Engineer: The target is integration host factor from Bacteroides: MTQKELIKSISLKTGYKREVVEKIMTAYTAVAFEEFERQGSIKLSNLGVLRYTNSIPHNGYNPVSGKHMVFTGRNKIKFIPSKALDMMLNKPKGN

The starting design is an 84-residue minibinder: MSAAERRERRDLARAGALILMAWDAFMAARIIRRNVREHPEELSPEEREEHLRLARAFERLGDRTARRGLRILDRVRRRREAAQ

Predicted complex (target, then binder):
Amino acid sequence: MTQKELIKSISLKTGYKREVVEKIMTAYTAVAFEEFERQGSIKLSNLGVLRYTNSIPHNGYNPVSGKHMVFTGRNKIKFIPSKALDMMLNKPKGN
Amino acid sequence: MSAAERRERRDLARAGALILMAWDAFMAARIIRRNVREHPEELSPEEREEHLRLARAFERLGDRTARRGLRILDRVRRRREAAQ
């Protein structure tokens, strides 16, 4: 299911026009992207946190350019699951 | 409040939570994919693949949770129609 398909389904089930649902959901996404760019992180309800991580610049091969170059690592993204999601994904075996 | 009304409120709250979680999962995937696309010199090829794998995991989570939430809404609608 895509975001477009979800918007259509919400519209059908709530009775609100698709345009209204789409405007609200688009604005929600835009606000979240702005917050992520401003703070370097965003808290996603019940899922956890996405954040930029600080990493040391490192050398590597760029297959697109065919050259060795320095990769800065500044825009590496890390996901930190919430405690609730982490417990759901990592239930203890046999306990 | 009747038992039927309590059940419906609980179902709608659960459906809403699942749909919001799905939307957040899709949004997380879009943030990650945009970052990979817009910053090619920031990530090594290995780091790029790690990001894309994470984005696909969020898309799968979003699809599953959206389907679950919408199924609950359909159940509520069918109960309302049967009561008319």
């Amino acid at each position: 299911m895509t975001q477009k398909e979800l918007i259509k389904s919400i519209s059908l089930k709530t009775g609100y026009k698709r345009e209204v649902v789409e405007k609200i959901m688009t604005a929600y996404t835009a606000v979240a992207f702005e917050e992520f760019e401003r703070q370097g992180s965003i808290k996603l309800s019940n899922l956890g946190v996405l954040r930029y991580t600080n990493s040391i610049p490192h050398n590597g091969y760029n297959p697109v350019s065919g050259k060795h170059m320095v990769f800065t690592g500044r825009n590496k993204i890390k996901f930190i699951p919430s405690k609730a999601l982490d417990m759901m994904l990592n239930k203890p075996k046999g306990n | 409040m009747s038992a039927a009304e309590r059940r419906e409120r609980r179902d709608l709250a659960r459906a809403g939570a699942l749909i919001l979680m799905a939307w957040d999962a899709f949004m997380a995937a879009r943030i990650i994919r945009r970052n990979v696309r817009e910053h090619p010199e920031e990530l090594s090829p290995e780091e790029r693949e790690e990001h894309l794998r994470l984005a696909r995991a969020f898309e799968r989570l979003g699809d599953r949770t959206a389907r679950r939430g919408l199924r609950i809404l359909d159940r509520v609608r069918r109960r309302r129609e049967a009561a008319q």

How does it sit?

Analyst: Its first helix lays Trp23, Met27 and Ile31 along a hydrophobic stretch of the target that includes Leu6, Tyr28, Phe33 and Phe36. The connecting loop runs past target Asn75 and Lys76, and the second helix reaches target Phe79, Met1 and Lys13. Every structure and outcome here is a computed prediction, with nothing measured.

Engineer: What about the binder mutations A22V, A25M and E47F? Ala22 has no steady contact, Ala25 grazes target Leu47, and Glu47 grazes target His58 and Lys76.

Analyst: This mutant is predicted to bind much worse. Met25 packs against target Leu47 and Phe47 against target Lys76, while Val22 stays out of contact. The second helix loses some packing at target Ser9 and Lys13, so the added bulk may disturb the fit.

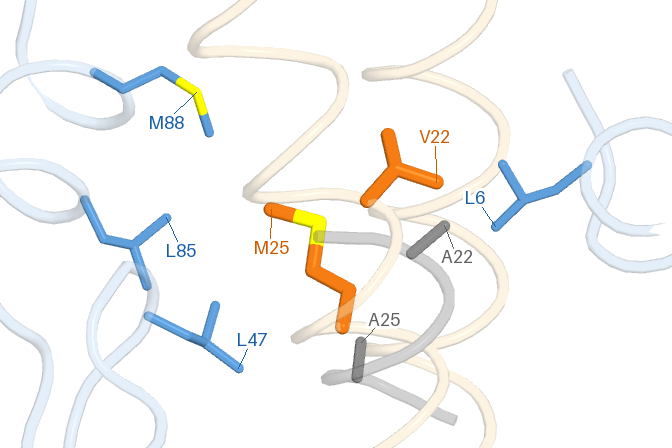
A25M and A22V near target Leu6 and Leu47, with old side chains gray, new ones orange and target residues blue. Here and below, any dashes link polar atoms that lie close in one sampled model; some don't hold up in repeat predictions, and the text doesn't count them.

Engineer: And A25M with M27A and L43V? Met27 lies against target Tyr28, Thr29, Ala32 and Phe33, and Leu43 against target Lys76.

Analyst: Predicted affinity decreases sharply, and no reliable pose emerges. Trimming Met27 plausibly hollows out the interface, though A25M, shared with the previous mutant, could also contribute.

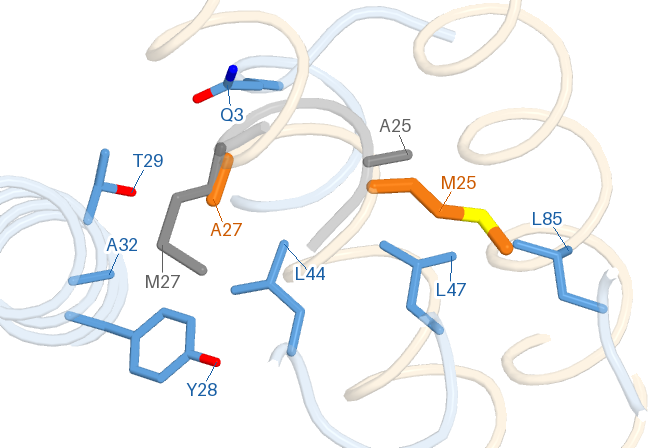
M27A and A25M with target Tyr28, Thr29, Ala32 and Leu47.

Engineer: What does L43I do alone, in the loop beside target Lys76?

Analyst: It is predicted to be tolerated, without gain, so the starting design remains the current lead. Isoleucine keeps that contact, suggesting that the branching pattern matters little here.

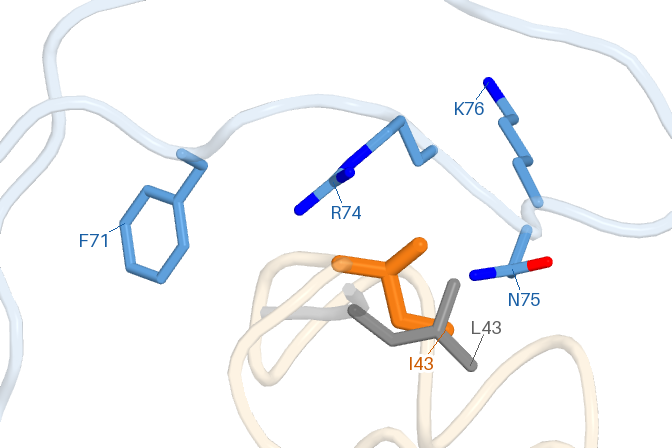
L43I beside target Asn75 and Lys76.

Engineer: Met21 rests on target Asn46 and Leu47. How does M21E fare?

Analyst: It is expected to enhance affinity, and this mutant becomes the current lead. Glu21 still packs against target Leu47, and binder Phe58 gains target Leu44. Glutamate may suit this partly polar edge by offering a carbon stem for packing and a tip that is comfortable in water.

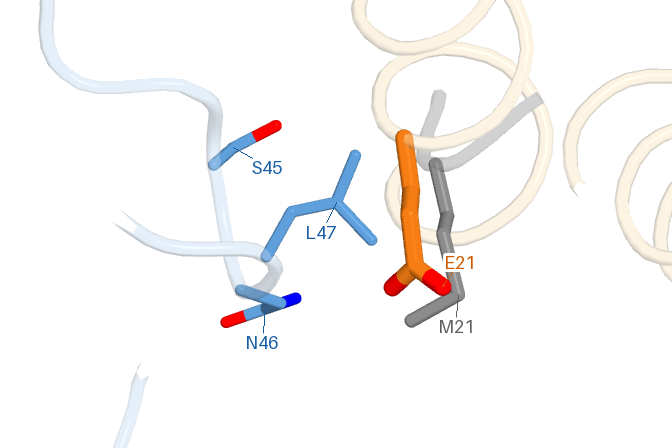
M21E with target Ser45, Asn46 and Leu47.

Engineer: Building on that, I31V and L73F? Ile31 sits among target Phe33, Phe36 and Leu50, and Leu73 touches target Lys13.

Analyst: The pair is predicted to be damaging. Both new residues keep the same partners, but binder Asp74 stops packing against target Lys13. Valine may underfill its hydrophobic pocket, although the two effects can't be separated.

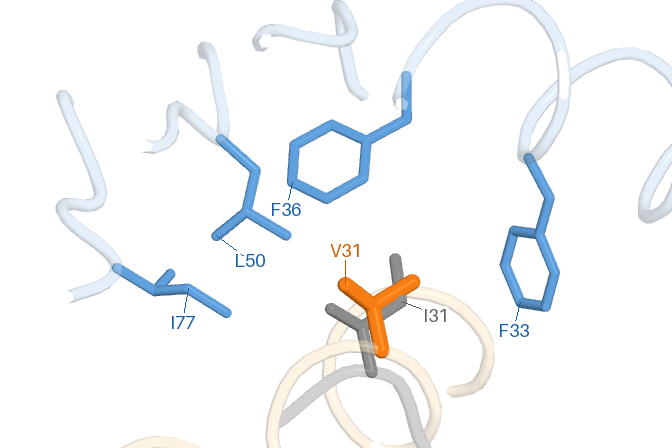
I31V among target Phe33, Phe36 and Leu50.

Engineer: Take R30T, E42D and L73R. Arg30 hydrogen-bonds to target Gln3 and touches Phe33; Glu42 meets target Thr72, Gly73 and Asn75; Leu73 leans on target Lys13.

Analyst: Predicted affinity decreases steeply. Thr30 and Arg73 make no lasting contact, Asp42 holds only target Asn75, and binder Trp23 loses its hydrogen bond to target Thr29. Threonine probably lacks reach, and arginine may be repelled by the target's lysine.

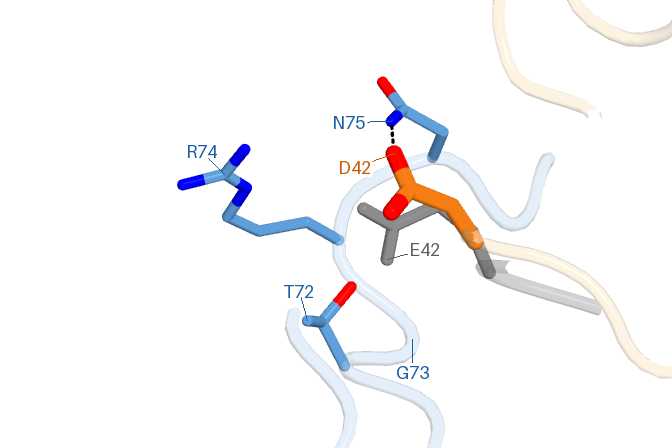
E42D beside target Thr72, Gly73 and Asn75.

Engineer: Asp63 packs against target Met1 and hydrogen-bonds to its backbone. What happens with D63E?

Analyst: That is predicted to bind worse. Glu63 only brushes target Met1, without the hydrogen bond, and binder Trp23 loses its bond to target Thr29. The charge is unchanged, so the extra methylene probably misplaces the carboxylate.

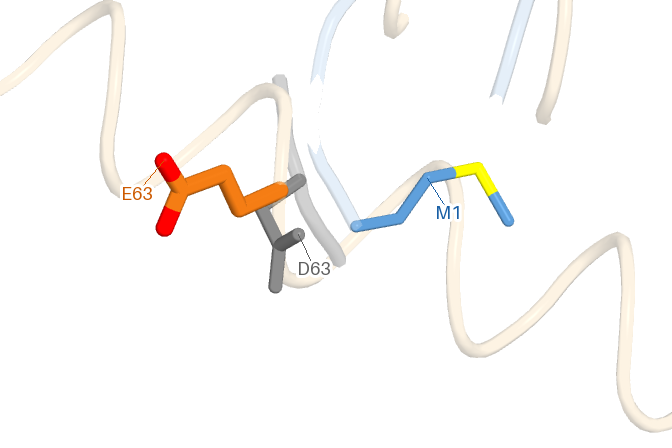
D63E next to target Met1.

Engineer: How about E47W and L73W? In the current lead, Glu47 forms a salt bridge with target Lys76, and Leu73 touches target Lys13.

Analyst: Predicted affinity is about unchanged, so neither is kept. Trp47 lies against target Lys76, and Trp73 spans target Lys13 and Thr14. Ring packing along the lysines may offset the lost salt bridge.

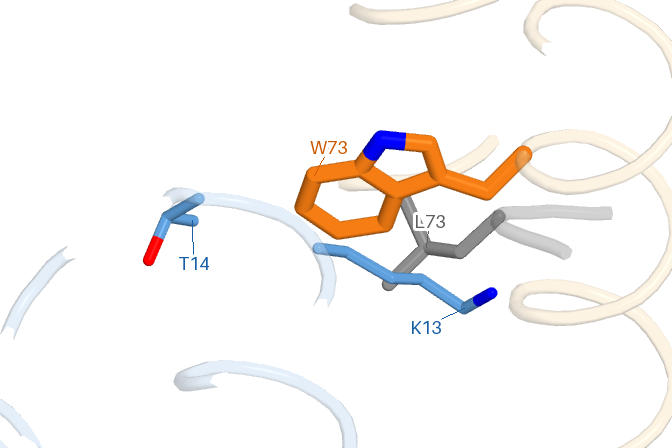
L73W beside target Lys13 and Thr14.

Engineer: And I19V, where the isoleucine meets target Ile10?

Analyst: It is predicted to be tolerated, leaving the current lead in place. Valine still reaches target Ile10, so the missing carbon seems dispensable.

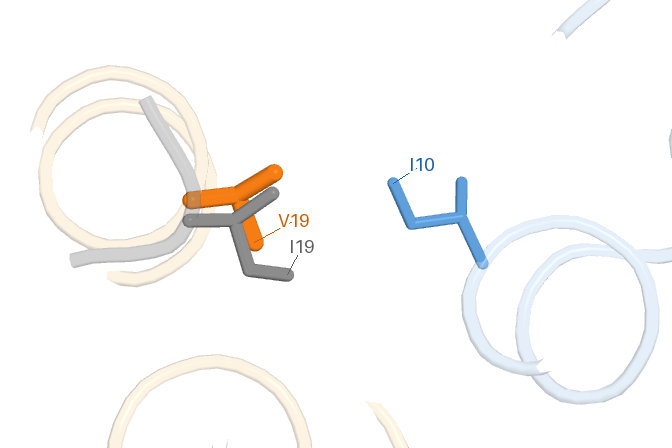
I19V against target Ile10.

Engineer: Consider E21R, L43A and E47D. Glu21 touches target Leu47, while Leu43 and Glu47 both engage target Lys76.

Analyst: Together they are expected to reduce affinity greatly. Arg21 hydrogen-bonds to the backbone of target Asn46 but leaves Leu47. Ala43 only skims target Asn75, and Asp47 touches target Lys76 without a salt bridge. Binder Asp24 also loses a hydrogen bond to target Ser45. Reversing the charge at binder position 21 may be unfavorable, but it isn't isolated here.

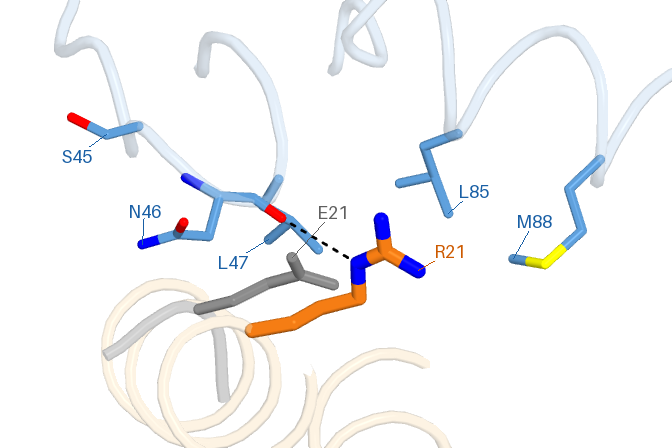
E21R near target Ser45, Asn46 and Leu47.

Engineer: What of I31E, E42R and D74Y? Ile31 fills the pocket at target Phe33, Phe36 and Leu50, Glu42 follows the target loop around Gly73, and Asp74 pairs with target Lys13.

Analyst: They are predicted to be severely damaging, with no dependable pose. Putting a charge in a hydrophobic pocket is a likely cause, perhaps compounded by removing acids near the target's basic residues.

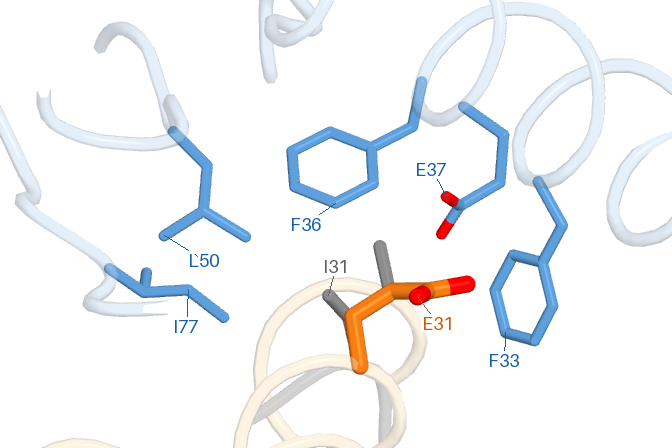
I31E laid onto the earlier design's pose, among target Phe33, Phe36 and Leu50.

Engineer: Asp24 hydrogen-bonds to target Tyr28 and to both the side chain and backbone of Ser45, and packs against target Leu44. What does D24T do?

Analyst: Predicted affinity decreases dramatically. Thr24 keeps target Tyr28 and Leu44 but loses the bonds to Ser45. This single mutation suggests that the carboxylate is an anchor that a hydroxyl can't replace.

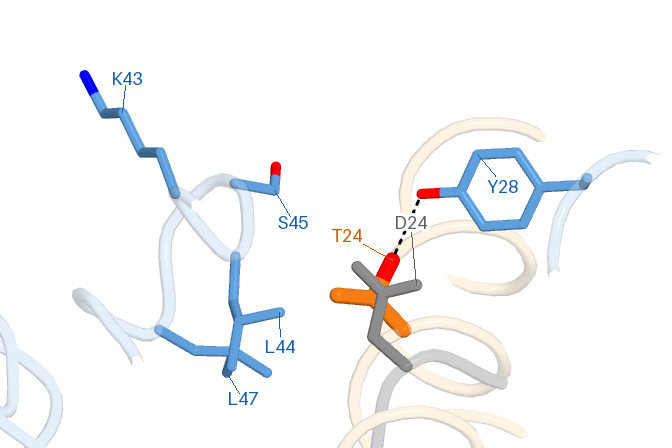
D24T with target Tyr28, Leu44 and Ser45.

Engineer: And D24N at that site, with N35L and L73F? Asn35 touches target Ile77, and Leu73 target Lys13.

Analyst: This mutant is predicted to bind far worse. Asn24 bonds to target Tyr28 and Ser45 but misses the serine's backbone. Leu35 contacts target Lys76 and Ile77, Phe73 stays on target Lys13, and some binder loop contacts disappear. The lost backbone bond echoes D24T, though the other mutations may share the cost.

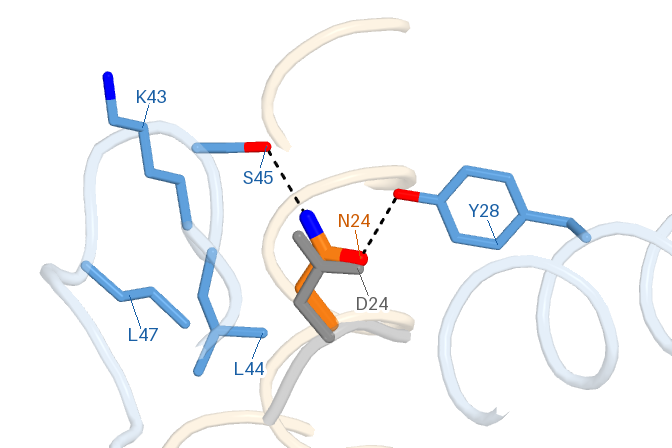
D24N with target Tyr28, Leu44 and Ser45.

Engineer: What about E21N and L54H? Glu21 rests on target Leu47, and Leu54 just reaches target Phe79.

Analyst: They are expected to reduce affinity. Asn21 only grazes target Ser45, Asn46 and Leu47, His54 has no stable partner, and binder Phe58 leaves target Leu44. Shorter or more polar side chains may loosen the packing here.

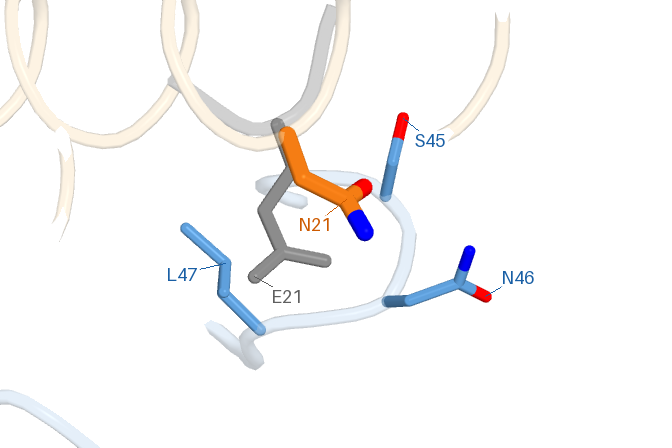
E21N near target Ser45, Asn46 and Leu47.

Engineer: How does L43S fare, replacing the leucine against target Lys76?

Analyst: It is predicted to be tolerated, and the current lead stands. Ser43 has just a glancing contact with target Asn75, while binder Glu42 picks up target Phe71 and a backbone-mediated bond to Asn75. The loop apparently adjusts, so the leucine seems optional.

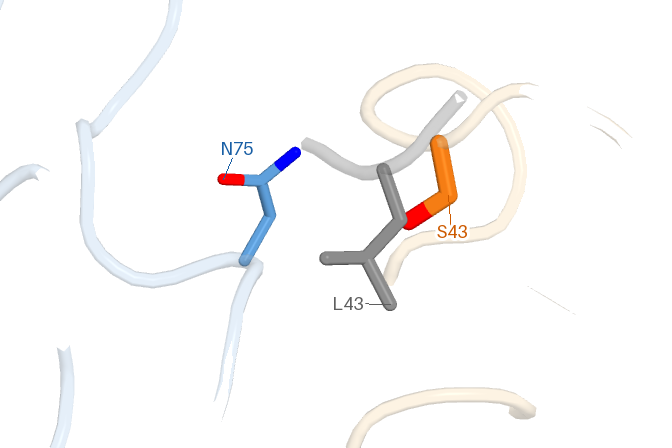
L43S near target Asn75, with the old binder laid onto the new pose.

Engineer: Now D24W, R34E and S44K. Asp24 bonds to target Tyr28 and Ser45, Arg34 forms a salt bridge with target Glu37, and Ser44 brushes target Phe71.

Analyst: These are predicted to be highly damaging. The pose shifts: Trp24 packs against target Tyr28, Ala32, Phe33 and Leu44 without bonding to Ser45, and binder Met27 loses target Tyr28 and Thr29. Glu34 meets target Tyr61, and Lys44 finds no steady partner. Tryptophan probably crowds the site, while glutamate would repel target Glu37.

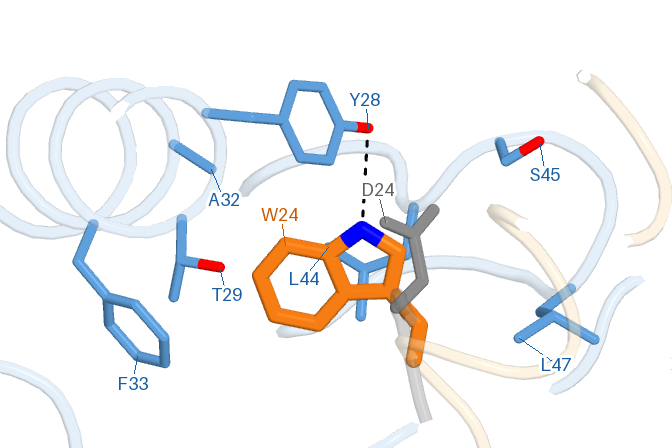
D24W among target Tyr28, Ala32, Phe33 and Leu44.

Engineer: Glu41 only skims the target loop from Met69 to Thr72. What about E41L?

Analyst: Predicted affinity holds about steady, and the mutation isn't kept. Leu41 merely brushes target Asn62 and Phe71, so this position seems too peripheral for added hydrophobicity to count.

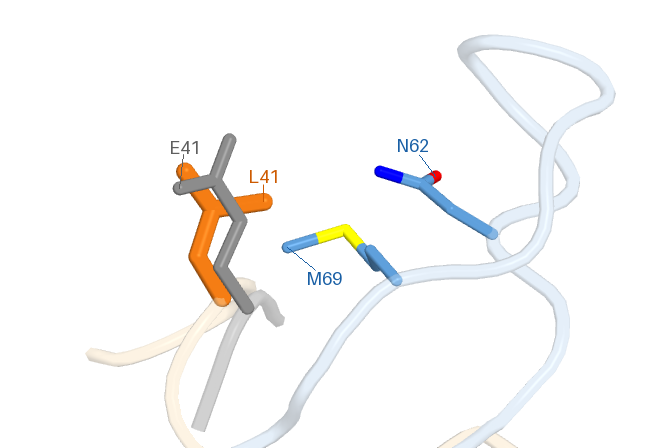
E41L near target Asn62 and Met69.

Engineer: And N35Q with L61T? Asn35 touches target Ile77, and Leu61 target Leu47.

Analyst: Predicted affinity increases, making this the current lead, with M21E retained. Gln35 stays on target Ile77, while Thr61 nearly lets go of target Leu47. Binder Ile32 and Phe58 gain target Leu50, and Glu21 gains target Asn46. The helices may settle more snugly, but neither mutation can be credited alone.

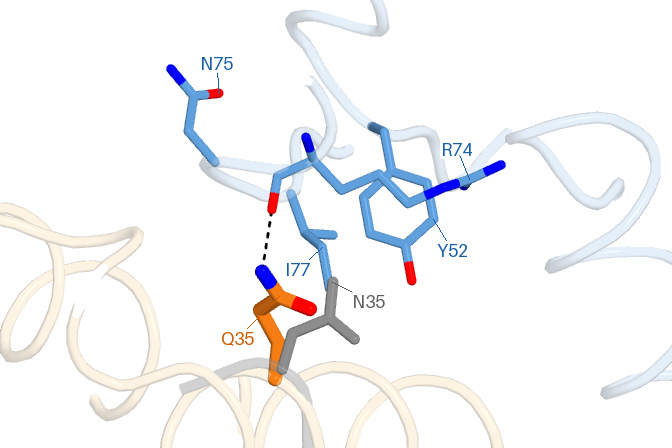
N35Q with target Tyr52, Arg74, Asn75 and Ile77.

Engineer: On top of that, F26M, H39Y and H51Y? Phe26 packs against target Gln3 and Leu6, and His39 now lacks a steady contact. His51 touches target Lys76 and Ile77, bonding to the latter's backbone.

Analyst: The combination is predicted to be advantageous and becomes the current lead. Met26 keeps both partners, Tyr39 reaches target Asn75, and Tyr51 retains the packing and backbone bond at target Ile77. Binder Glu21 now hydrogen-bonds to target Asn46, although the new contacts with target Leu50 fade. Tyrosine's reach and methionine's flexibility may help, but their shares are unresolved.

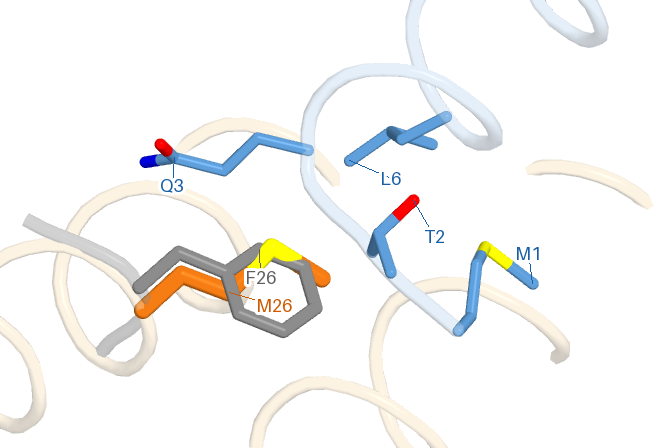
F26M beside target Gln3 and Leu6.

Engineer: Which design comes out best overall?

Analyst: That one, carrying M21E, F26M, N35Q, H39Y, H51Y and L61T. It is predicted to bind far better than the start, with a confidently modelled interface: MSAAERRERRDLARAGALILEAWDAMMAARIIRRQVREYPEELSPEEREEYLRLARAFERTGDRTARRGLRILDRVRRRREAAQ

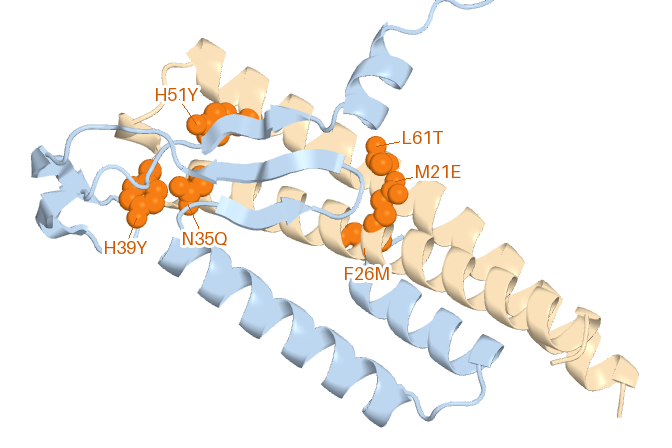
The whole final complex, target pale blue and binder pale orange, with side chains that differ from the start as orange spheres.

Engineer: So what does this target want from a binder?

Analyst: The predictions favor a hydrophobic ridge of binder Trp23, Met27 and Ile31 against the target surface around Tyr28, Phe33 and Phe36. Beside it they favor precisely sized aspartates: Asp24 for target Tyr28 and Ser45, and Asp63 for the backbone of target Met1. Glu21 suits the edge at target Asn46 and Leu47.

With less certainty, since the evidence comes from combined mutations, they favor the binder's Gln35, Tyr39 and Tyr51 along target Asn75 to Ile77, with Met26 and Thr61. The same caution applies to keeping binder Arg30 at target Gln3, Arg34 opposite target Glu37 and Asp74 opposite target Lys13.

Binder positions 19, 41 and 43 appear forgiving. The predictions argue against replacing either anchoring aspartate and, more tentatively, against shrinking or charging the hydrophobic ridge, enlarging binder Ala25, or placing like charges face to face.